# Mutations in a minibinder against a RapZ C-terminal domain-containing protein

The target was a bacterial RapZ C-terminal domain-containing protein.

Target sequence: MTELVIDLFSFGYQKSGIPEDETDNNGGFVFDCRFLPNPGREPEYADLTGKDAEVISYLEKYSQVKEFLEAAKKIVDLAIENYLERGFAHLMISFGCTGGQHRSVYCAEHMRRYLAEKPITVKLHHTELERGQP

Starting binder sequence: GRKARRVLEIRRADAPPGKSALLLVYAPVDDDDFDAMSEKIAAIFREFAPIDAEIYREPDDDQ

The predicted pose of the binder on its target:
Amino acid sequence: MTELVIDLFSFGYQKSGIPEDETDNNGGFVFDCRFLPNPGREPEYADLTGKDAEVISYLEKYSQVKEFLEAAKKIVDLAIENYLERGFAHLMISFGCTGGQHRSVYCAEHMRRYLAEKPITVKLHHTELERGQP
Amino acid sequence: GRKARRVLEIRRADAPPGKSALLLVYAPVDDDDFDAMSEKIAAIFREFAPIDAEIYREPDDDQ
């Protein structure tokens, strides 16, 4: 039975840009989060990320964010079912926003938690947050 | 170079040009199922927002 590995990214369109697909043979998905409400416009969130409770609470107040993620989960479910049936080993999923700090990070964390219930391996990469890690 | 692959682009119909993308889907190499998958994906997003969907072939990287 082929095991499916998902590489799940957050990134900034004005920073690292769309992550490269090192496997390139299995395809992938790039979700654009820039149309979602932007907490980065508010000074109180400037030093926080999409992993911080304050940013999460801000975003979850908007039905648009919930509806976007419900659509994304349905689409990812279709892809997983298709890839498992066909024996593909790798799927790349990316979420992007302008700076790669708030919206994309939140969405990737939400998707990671959703996928944790499935018999698949998920590797999460917060591209812009990892740039600042010691 | 890289083989050309098909891409599904889903854009917001109600957004300004250049800020309209919602999703890019890169097809697996040699994928016969991509048209059918693309139709299902577009239908899901259409429930979320008005969209335009287009399938095109990415240019070969070695050109």

All structures and outcomes described here were predicted by a model, not measured, and real binding may differ.

## Trial 1: F48L

The starting design served as the first reference. Its Phe48, in the first helix, rested against target Phe35, Glu67 and Phe68, and was mutated to leucine. The predicted affinity went down.

Leu48 kept target Glu67 and reached Ala71 but lost both phenylalanines, while binder Pro28 lost target Phe88. Leucine is hydrophobic, but it probably lacked the reach and flat face needed to engage the two rings. The mutation was dropped.

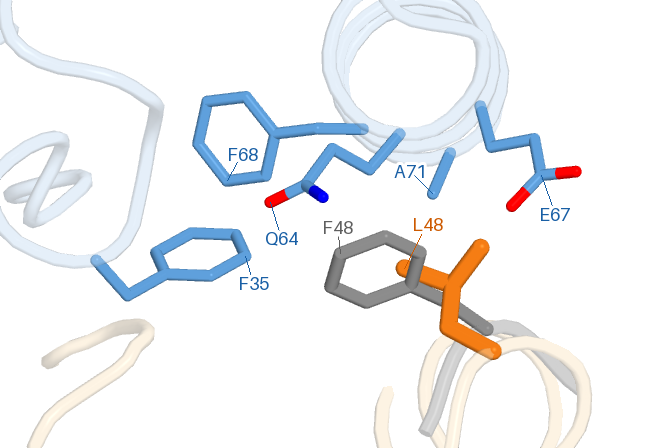
F48L, with the old side chain in gray, the new one in orange, and target Phe35, Gln64, Glu67, Phe68 and Ala71 in blue. In every panel, a dashed line is a polar contact in that particular model; the text goes by what most predictions agree on, which may be fewer bonds.

## Trial 2: L23R

Binder Leu23, on the second strand, sat against target Phe29, Val30, Phe31 and Ile75. Modeling suggested that, upon L23R, the binder lost affinity for the target.

Arg23 left that hydrophobic patch for target Asp32, forming a backbone hydrogen bond there and approaching the like charge of target Arg34. The backbone bonds from binder Leu22 and Leu24 to target Asp32 and Val30 disappeared. Burying a charge is costly, and avoiding that cost may have disturbed the pairing of the strands. Leu23 stayed.

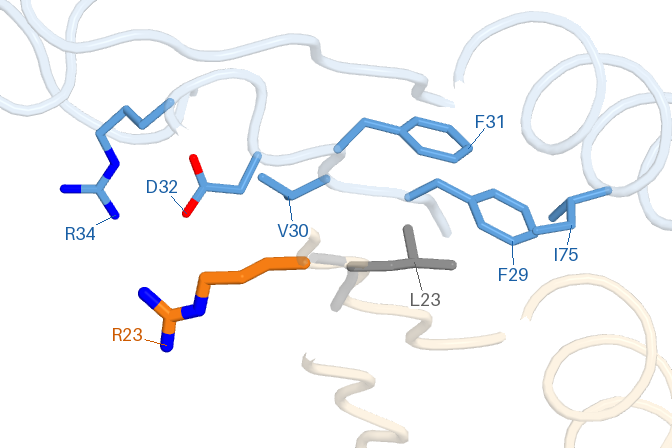
L23R beside target Phe29, Val30, Phe31, Asp32, Arg34 and Ile75.

## Trial 3: R12P and Y26R

Binder Arg12, on the first strand, touched target Phe35. Binder Tyr26, on the second, lay against target Val30 and shared a backbone hydrogen bond with target Gly28. With R12P and Y26R, the modeled complex seemed about as tightly bound as the reference.

Pro12 had no steady partner, and Arg26 kept only the backbone bond. Binder Leu23 also lost target Ile75, and binder Phe45 lost target Phe31 and Ala71. Neither original side chain appeared essential, although paired mutations can mask each other. Neither mutation was kept.

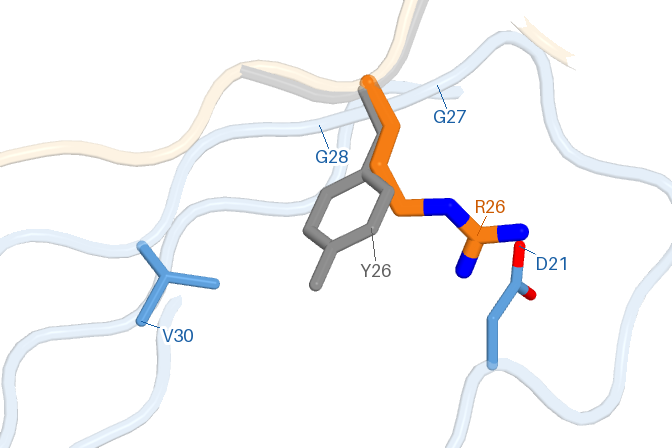
Y26R near target Asp21, Gly27, Gly28 and Val30.

## Trial 4: Y26R

Here Y26R was made alone, removing the binder ring that lay on target Val30. The predicted affinity came back essentially flat.

Arg26 preserved the backbone bond to target Gly28 and touched Gly27. Binder Arg5 gained target Asn26, while binder Asp31 lost its salt bridge to target Arg86 and binder Ile41 lost target Phe29. The backbone at position 26 seemed to matter more than the ring. The reference was unchanged.

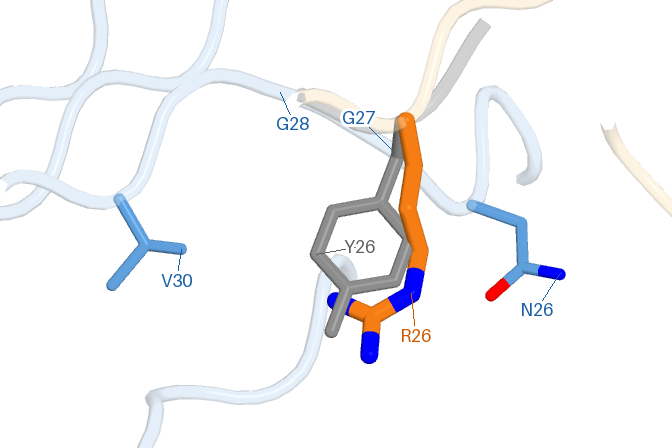
Y26R beside target Asn26, Gly27, Gly28 and Val30.

## Trial 5: F48Q

Glutamine replaced binder Phe48, the ring contacting target Phe35, Glu67 and Phe68. Modeling suggested that the binder lost a great deal of affinity upon F48Q.

Gln48 only grazed target Glu67 and Ala71. Binder Ile41 lost target Phe29, although binder Tyr26 settled against target Gly27 and Gly28. The order of phenylalanine, then leucine, then glutamine suggested a site that preferred an aromatic ring, partly accepted another nonpolar group and offered little to a polar amide. Phe48 was retained.

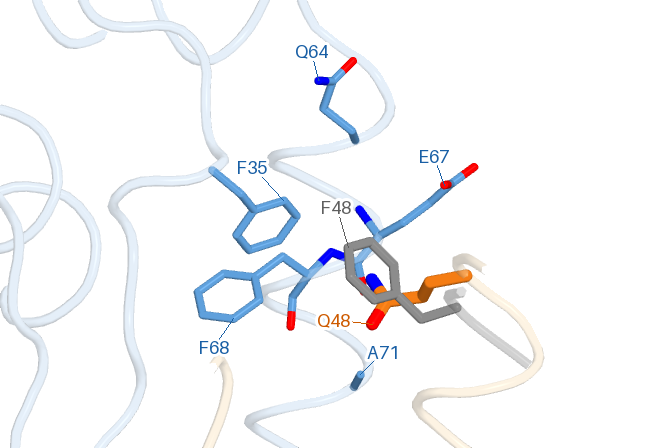
F48Q among target Phe35, Gln64, Glu67, Phe68 and Ala71.

## Trial 6: Y26P

Binder Tyr26, with its backbone bonded to target Gly28 and its ring on target Val30, became proline. With Y26P, the predicted complex seemed far more loosely bound.

Pro26 merely brushed target Asn26, Gly27 and Gly28. Binder Leu22 and Leu24 lost their backbone bonds too, and binder Leu23 took over the one to target Val30. Proline has no backbone NH to donate and restricts the chain's shape, so it probably pushed the strand out of alignment. The mutation was discarded.

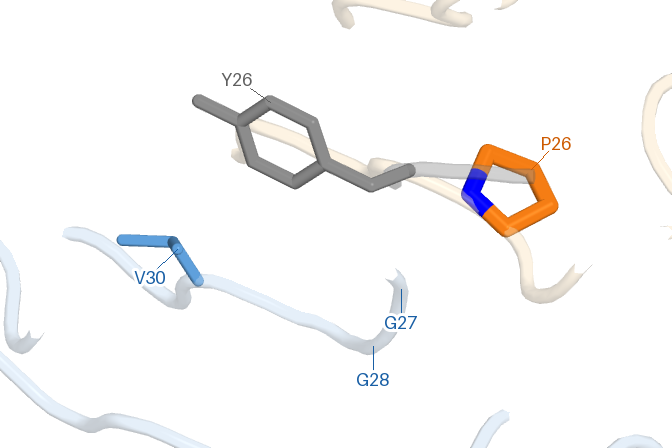
Y26P next to target Gly27, Gly28 and Val30.

## Trial 7: A21T

Binder Ala21, in the loop before the second strand, made only glancing contact with target Asp32. For A21T, the predicted affinity went up.

Thr21 touched the same residue just as lightly, so the contacts did not explain the gain. Threonine branches close to the backbone and favors extended conformations, which might have steadied the start of the strand. The A21T design became the reference.

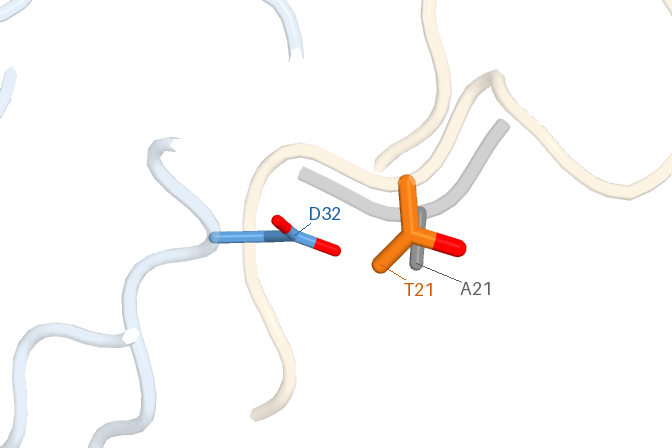
A21T beside target Asp32.

## Trial 8: D31L

Binder Asp31, in the loop between the second strand and the first helix, formed a salt bridge with target Arg86. Modeling suggested that D31L cost the binder affinity.

Leu31 only skimmed target Asn82, Arg86 and Phe88. Binder Val29 lost its backbone bond and packing with target Asn25, and binder Met37 lost target Phe29. Binder Asp33 picked up a salt bridge to Arg86, but this apparently did not make up for a side chain unable to bond with arginine. Asp31 stayed.

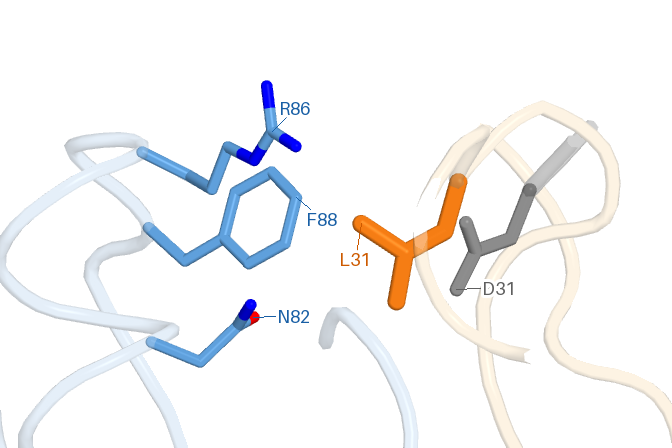
D31L near target Asn82, Arg86 and Phe88.

## Trial 9: D31N

Binder Asp31, the partner of target Arg86, next became asparagine, which is similar in shape but uncharged. With D31N, the modeled complex seemed about as tightly bound as before.

Asn31 hydrogen-bonded to Arg86 and leaned on target Phe88. Binder Asp33 gained bonds to target Asn82 and Arg86, while binder Met37 lost target Phe29 and Ala79. A hydrogen bond could apparently stand in for the salt bridge, at least with another acid nearby. The reference remained in place.

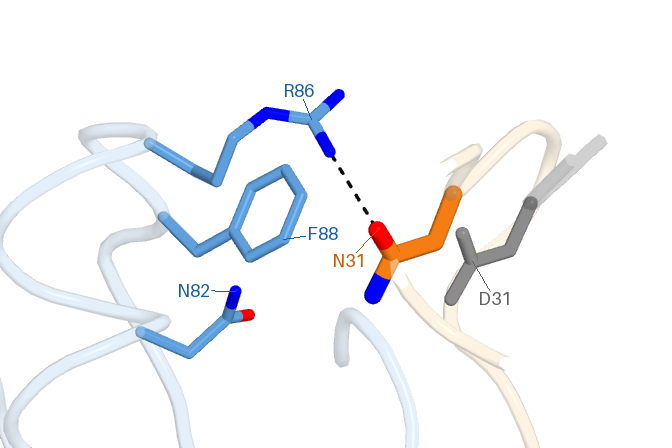
D31N with target Asn82, Arg86 and Phe88.

## Trial 10: R2K

Binder Arg2, in the N-terminal loop, had no lasting contact with the target. For R2K, the predicted affinity stayed about level.

Lys2 found no partner either, and binder Arg12 slipped away from target Phe35. Exchanging two positive residues outside the interface probably changed little that mattered. The mutation was not carried forward.

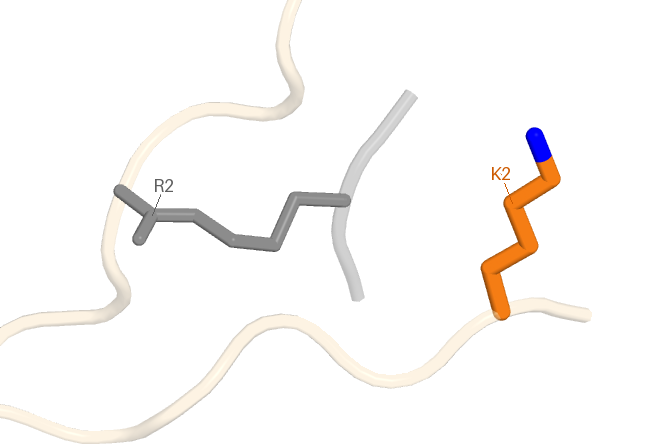
R2K, with the old binder laid onto the new pose and no target residue close enough to draw.

## Trial 11: F45D

Binder Phe45, in the first helix, nestled among target Phe31, Phe68, Ala71 and Ile75. Modeling suggested that, upon F45D, the binder's affinity fell sharply.

The model could not place this variant with confidence, so its contacts could not be read. A likely cause was the exchange of a large nonpolar ring for a short, charged group, which would have to shed water against a hydrophobic surface. The mutation was dropped.

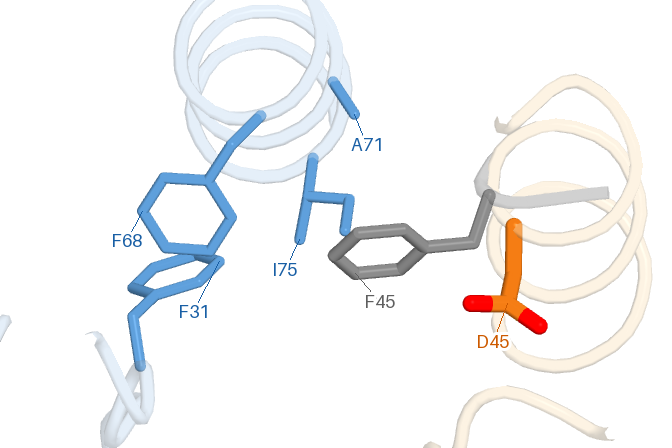
F45D with target Phe31, Phe68, Ala71 and Ile75.

## Trial 12: L23Y

Tyrosine replaced binder Leu23 at its contact with target Phe29, Val30, Phe31 and Ile75. With L23Y, the computed complex seemed much more loosely bound.

Tyr23 kept only Phe31 of those four and added target Phe68. Binder Leu24 and Asp33 gained contacts, but binder Pro28 and Val29 came away from target Phe88 and Asn25, respectively. Together with L23R, this suggested a space suited to a compact nonpolar residue and unsuited to longer ones with polar tips. Leu23 was retained.

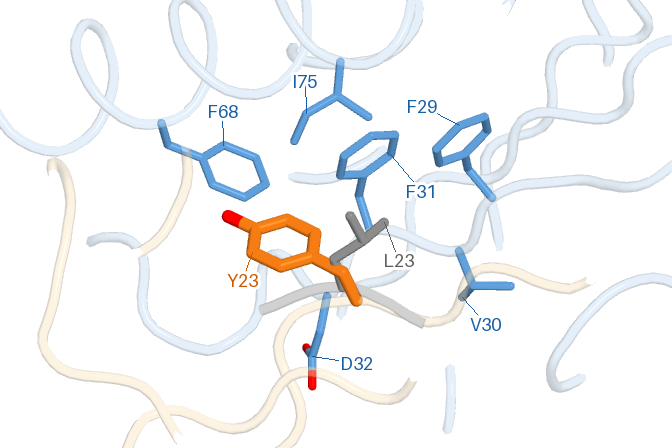
L23Y among target Phe29, Val30, Phe31, Phe68 and Ile75.

## Trial 13: D31Q

Binder Asp31, salt-bridged to target Arg86, was mutated to glutamine, which is one carbon longer than asparagine. The predicted affinity for D31Q was down.

Gln31 made no bond to Arg86 and scarcely reached target Phe88. Binder Asp33 bridged to Arg86, but binder Val29 lost target Asn25 and binder Leu23 lost target Val30. Since asparagine had been tolerated, the extra length probably misplaced the amide. The reference stood.

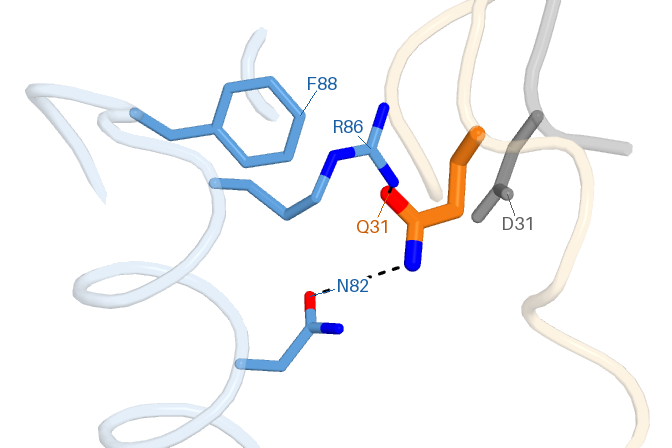
D31Q near target Asn82, Arg86 and Phe88.

## Trial 14: Y26S

Serine replaced binder Tyr26, which touched target Val30 and paired with the backbone of target Gly28. Modeling suggested that, upon Y26S, the binder gained affinity.

Ser26 kept the backbone bond and gave up Val30. Binder Asp33 gained a hydrogen bond to target Asn82, plus packing and a salt bridge with target Arg86, while binder Pro28 and Val29 released target Phe88 and Asn25. A small polar residue may have fitted more easily beside the target's glycines while preserving the NH that proline lacked. Y26S joined A21T in the reference.

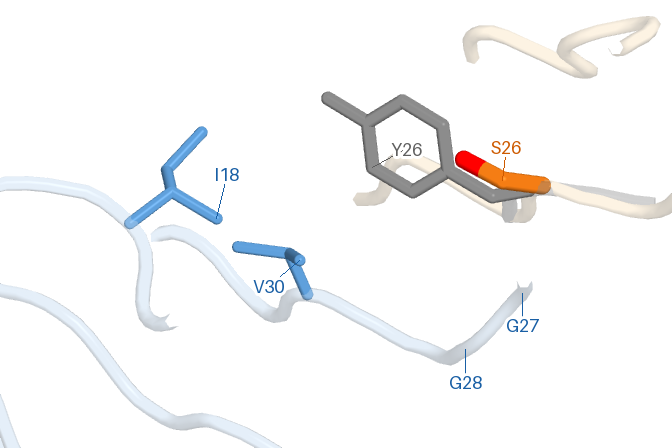
Y26S beside target Ile18, Gly27, Gly28 and Val30.

## Trial 15: D31A

Binder Asp31, which now shared target Arg86 with binder Asp33, was shortened to alanine. With D31A, the modeled complex seemed more loosely bound.

Ala31 made no stable contact, and Asp33 no longer packed against Arg86. As with leucine and glutamine, the likely cost was the missing polar bond from position 31 to the arginine. Asp31 was kept.

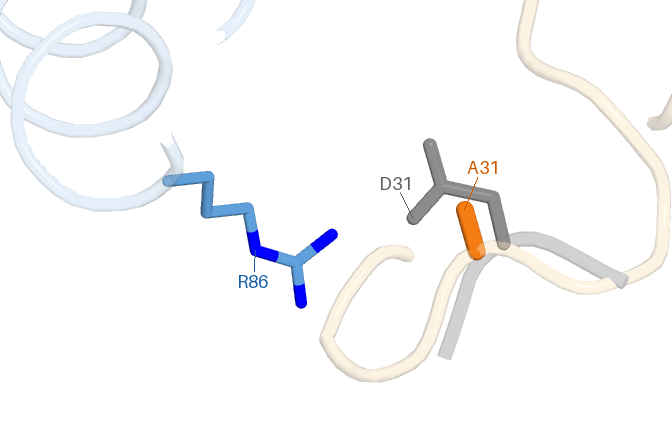
D31A next to target Arg86.

## Trial 16: A27S

Binder Ala27, on the second strand, lightly touched target Asn26 and Gly27. For A27S, the predicted affinity dropped.

Ser27 formed a hydrogen bond to target Tyr83, and binder Pro28 regained target Phe88. However, binder Asp33 and Met37 lost their packing against target Arg86 and Leu78, respectively. A new hydrogen bond replaces bonds to water, so its net benefit may have been too small to cover those losses. Ala27 stayed.

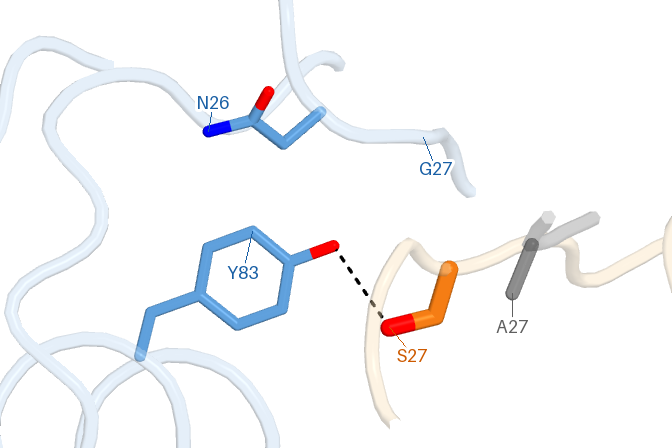
A27S near target Asn26, Gly27 and Tyr83.

## Trial 17: R2Q

Binder Arg2, still without a steady target partner, became glutamine. Modeling suggested that the binder retained about the same affinity upon R2Q.

Gln2 likewise made no lasting contact. Taken with R2K, this implied that neither arginine's shape nor its charge mattered much here. The reference was unchanged.

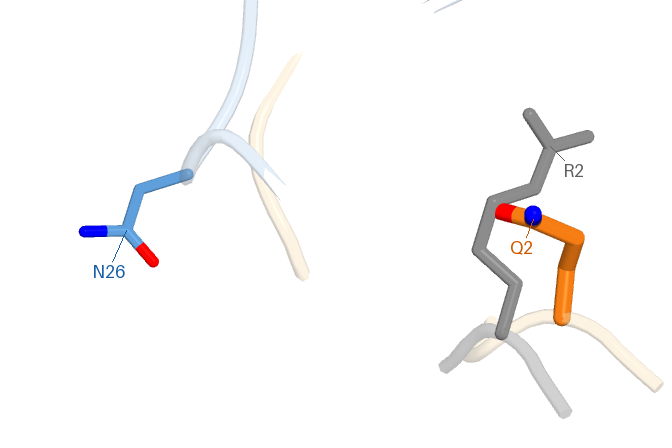
R2Q with target Asn26.

## Trial 18: D32P and F45M

The binder's own Asp32, in the loop just before the first helix, had no steady target contact, whereas its Phe45 touched target Phe31, Phe68, Ala71 and Ile75. With D32P and F45M, the predicted complex seemed more tightly bound.

Pro32 brushed target Arg86, Met45 kept only target Ile75, and binder Leu23 lost target Val30, so the contacts did not account for the gain. Proline may have stiffened the loop between binder Asp31 and Asp33, while methionine, unlike aspartate, kept position 45 nonpolar. Neither mutation was tested alone, so neither could be given the credit. Both were carried forward.

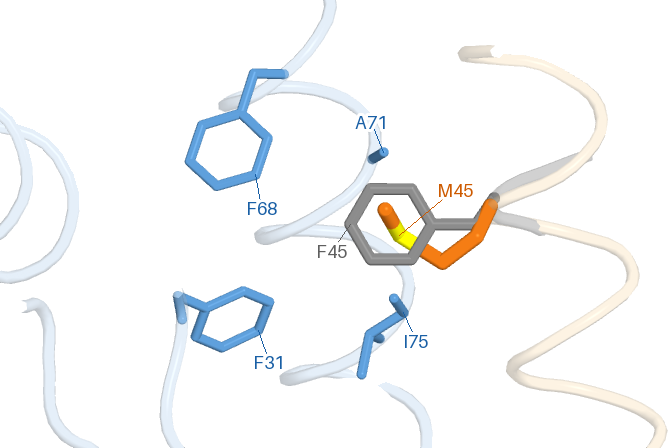
F45M among target Phe31, Phe68, Ala71 and Ile75.

## The design with A21T, Y26S, D32P and F45M

The best design overall carried these four mutations. It was predicted to bind far better than the starting design, and its interface was modeled with confidence.

Final binder sequence: GRKARRVLEIRRADAPPGKSTLLLVSAPVDDPDFDAMSEKIAAIMREFAPIDAEIYREPDDDQ

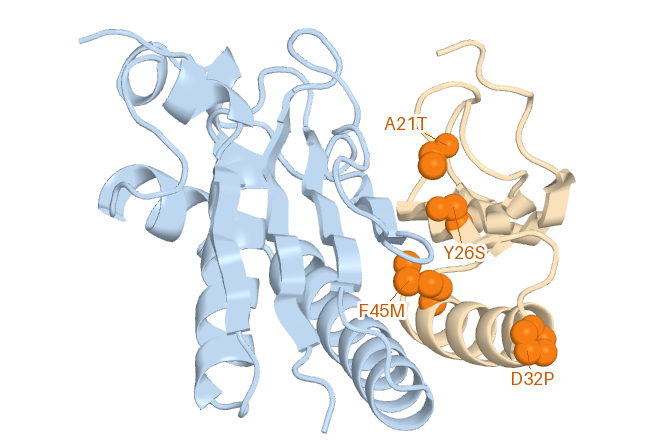
The whole final complex, with the target in pale blue, the binder in pale orange and the side chains that differ from the start as orange spheres.

## What this target wants from a binder

The predictions favored a binder strand paired with the target's own, through backbone bonds from binder positions 22, 24 and 26 to target Asp32, Val30 and Gly28. Serine did best at binder position 26, with tyrosine and arginine tolerated. Just before the strand, threonine was preferred to alanine at position 21.

They also favored nonpolar side chains across the target's hydrophobic face. Binder Leu23 and Val25 covered target Phe29, with Leu23 also reaching Phe31 and Ile75. Binder Met37, Ile41, Ile44 and Met45 lined the target helix around Ile75 and Leu78. Binder position 48 did best with an aromatic ring against target Phe35 and Phe68, while position 45 accepted phenylalanine or, alongside Pro32, methionine.

At the edge, the models preferred a short polar partner for target Arg86, either aspartate or asparagine at binder position 31, supported by Asp33. Binder Arg5 and Glu47 formed salt bridges with target Asp21 and Lys74 in the final model, though neither position was tested.

The changes to avoid in the binder, according to the predictions, were proline at 26, arginine or tyrosine at 23, serine at 27, aspartate at 45, loss of the ring at 48, and side chains at 31 that could not bond to target Arg86.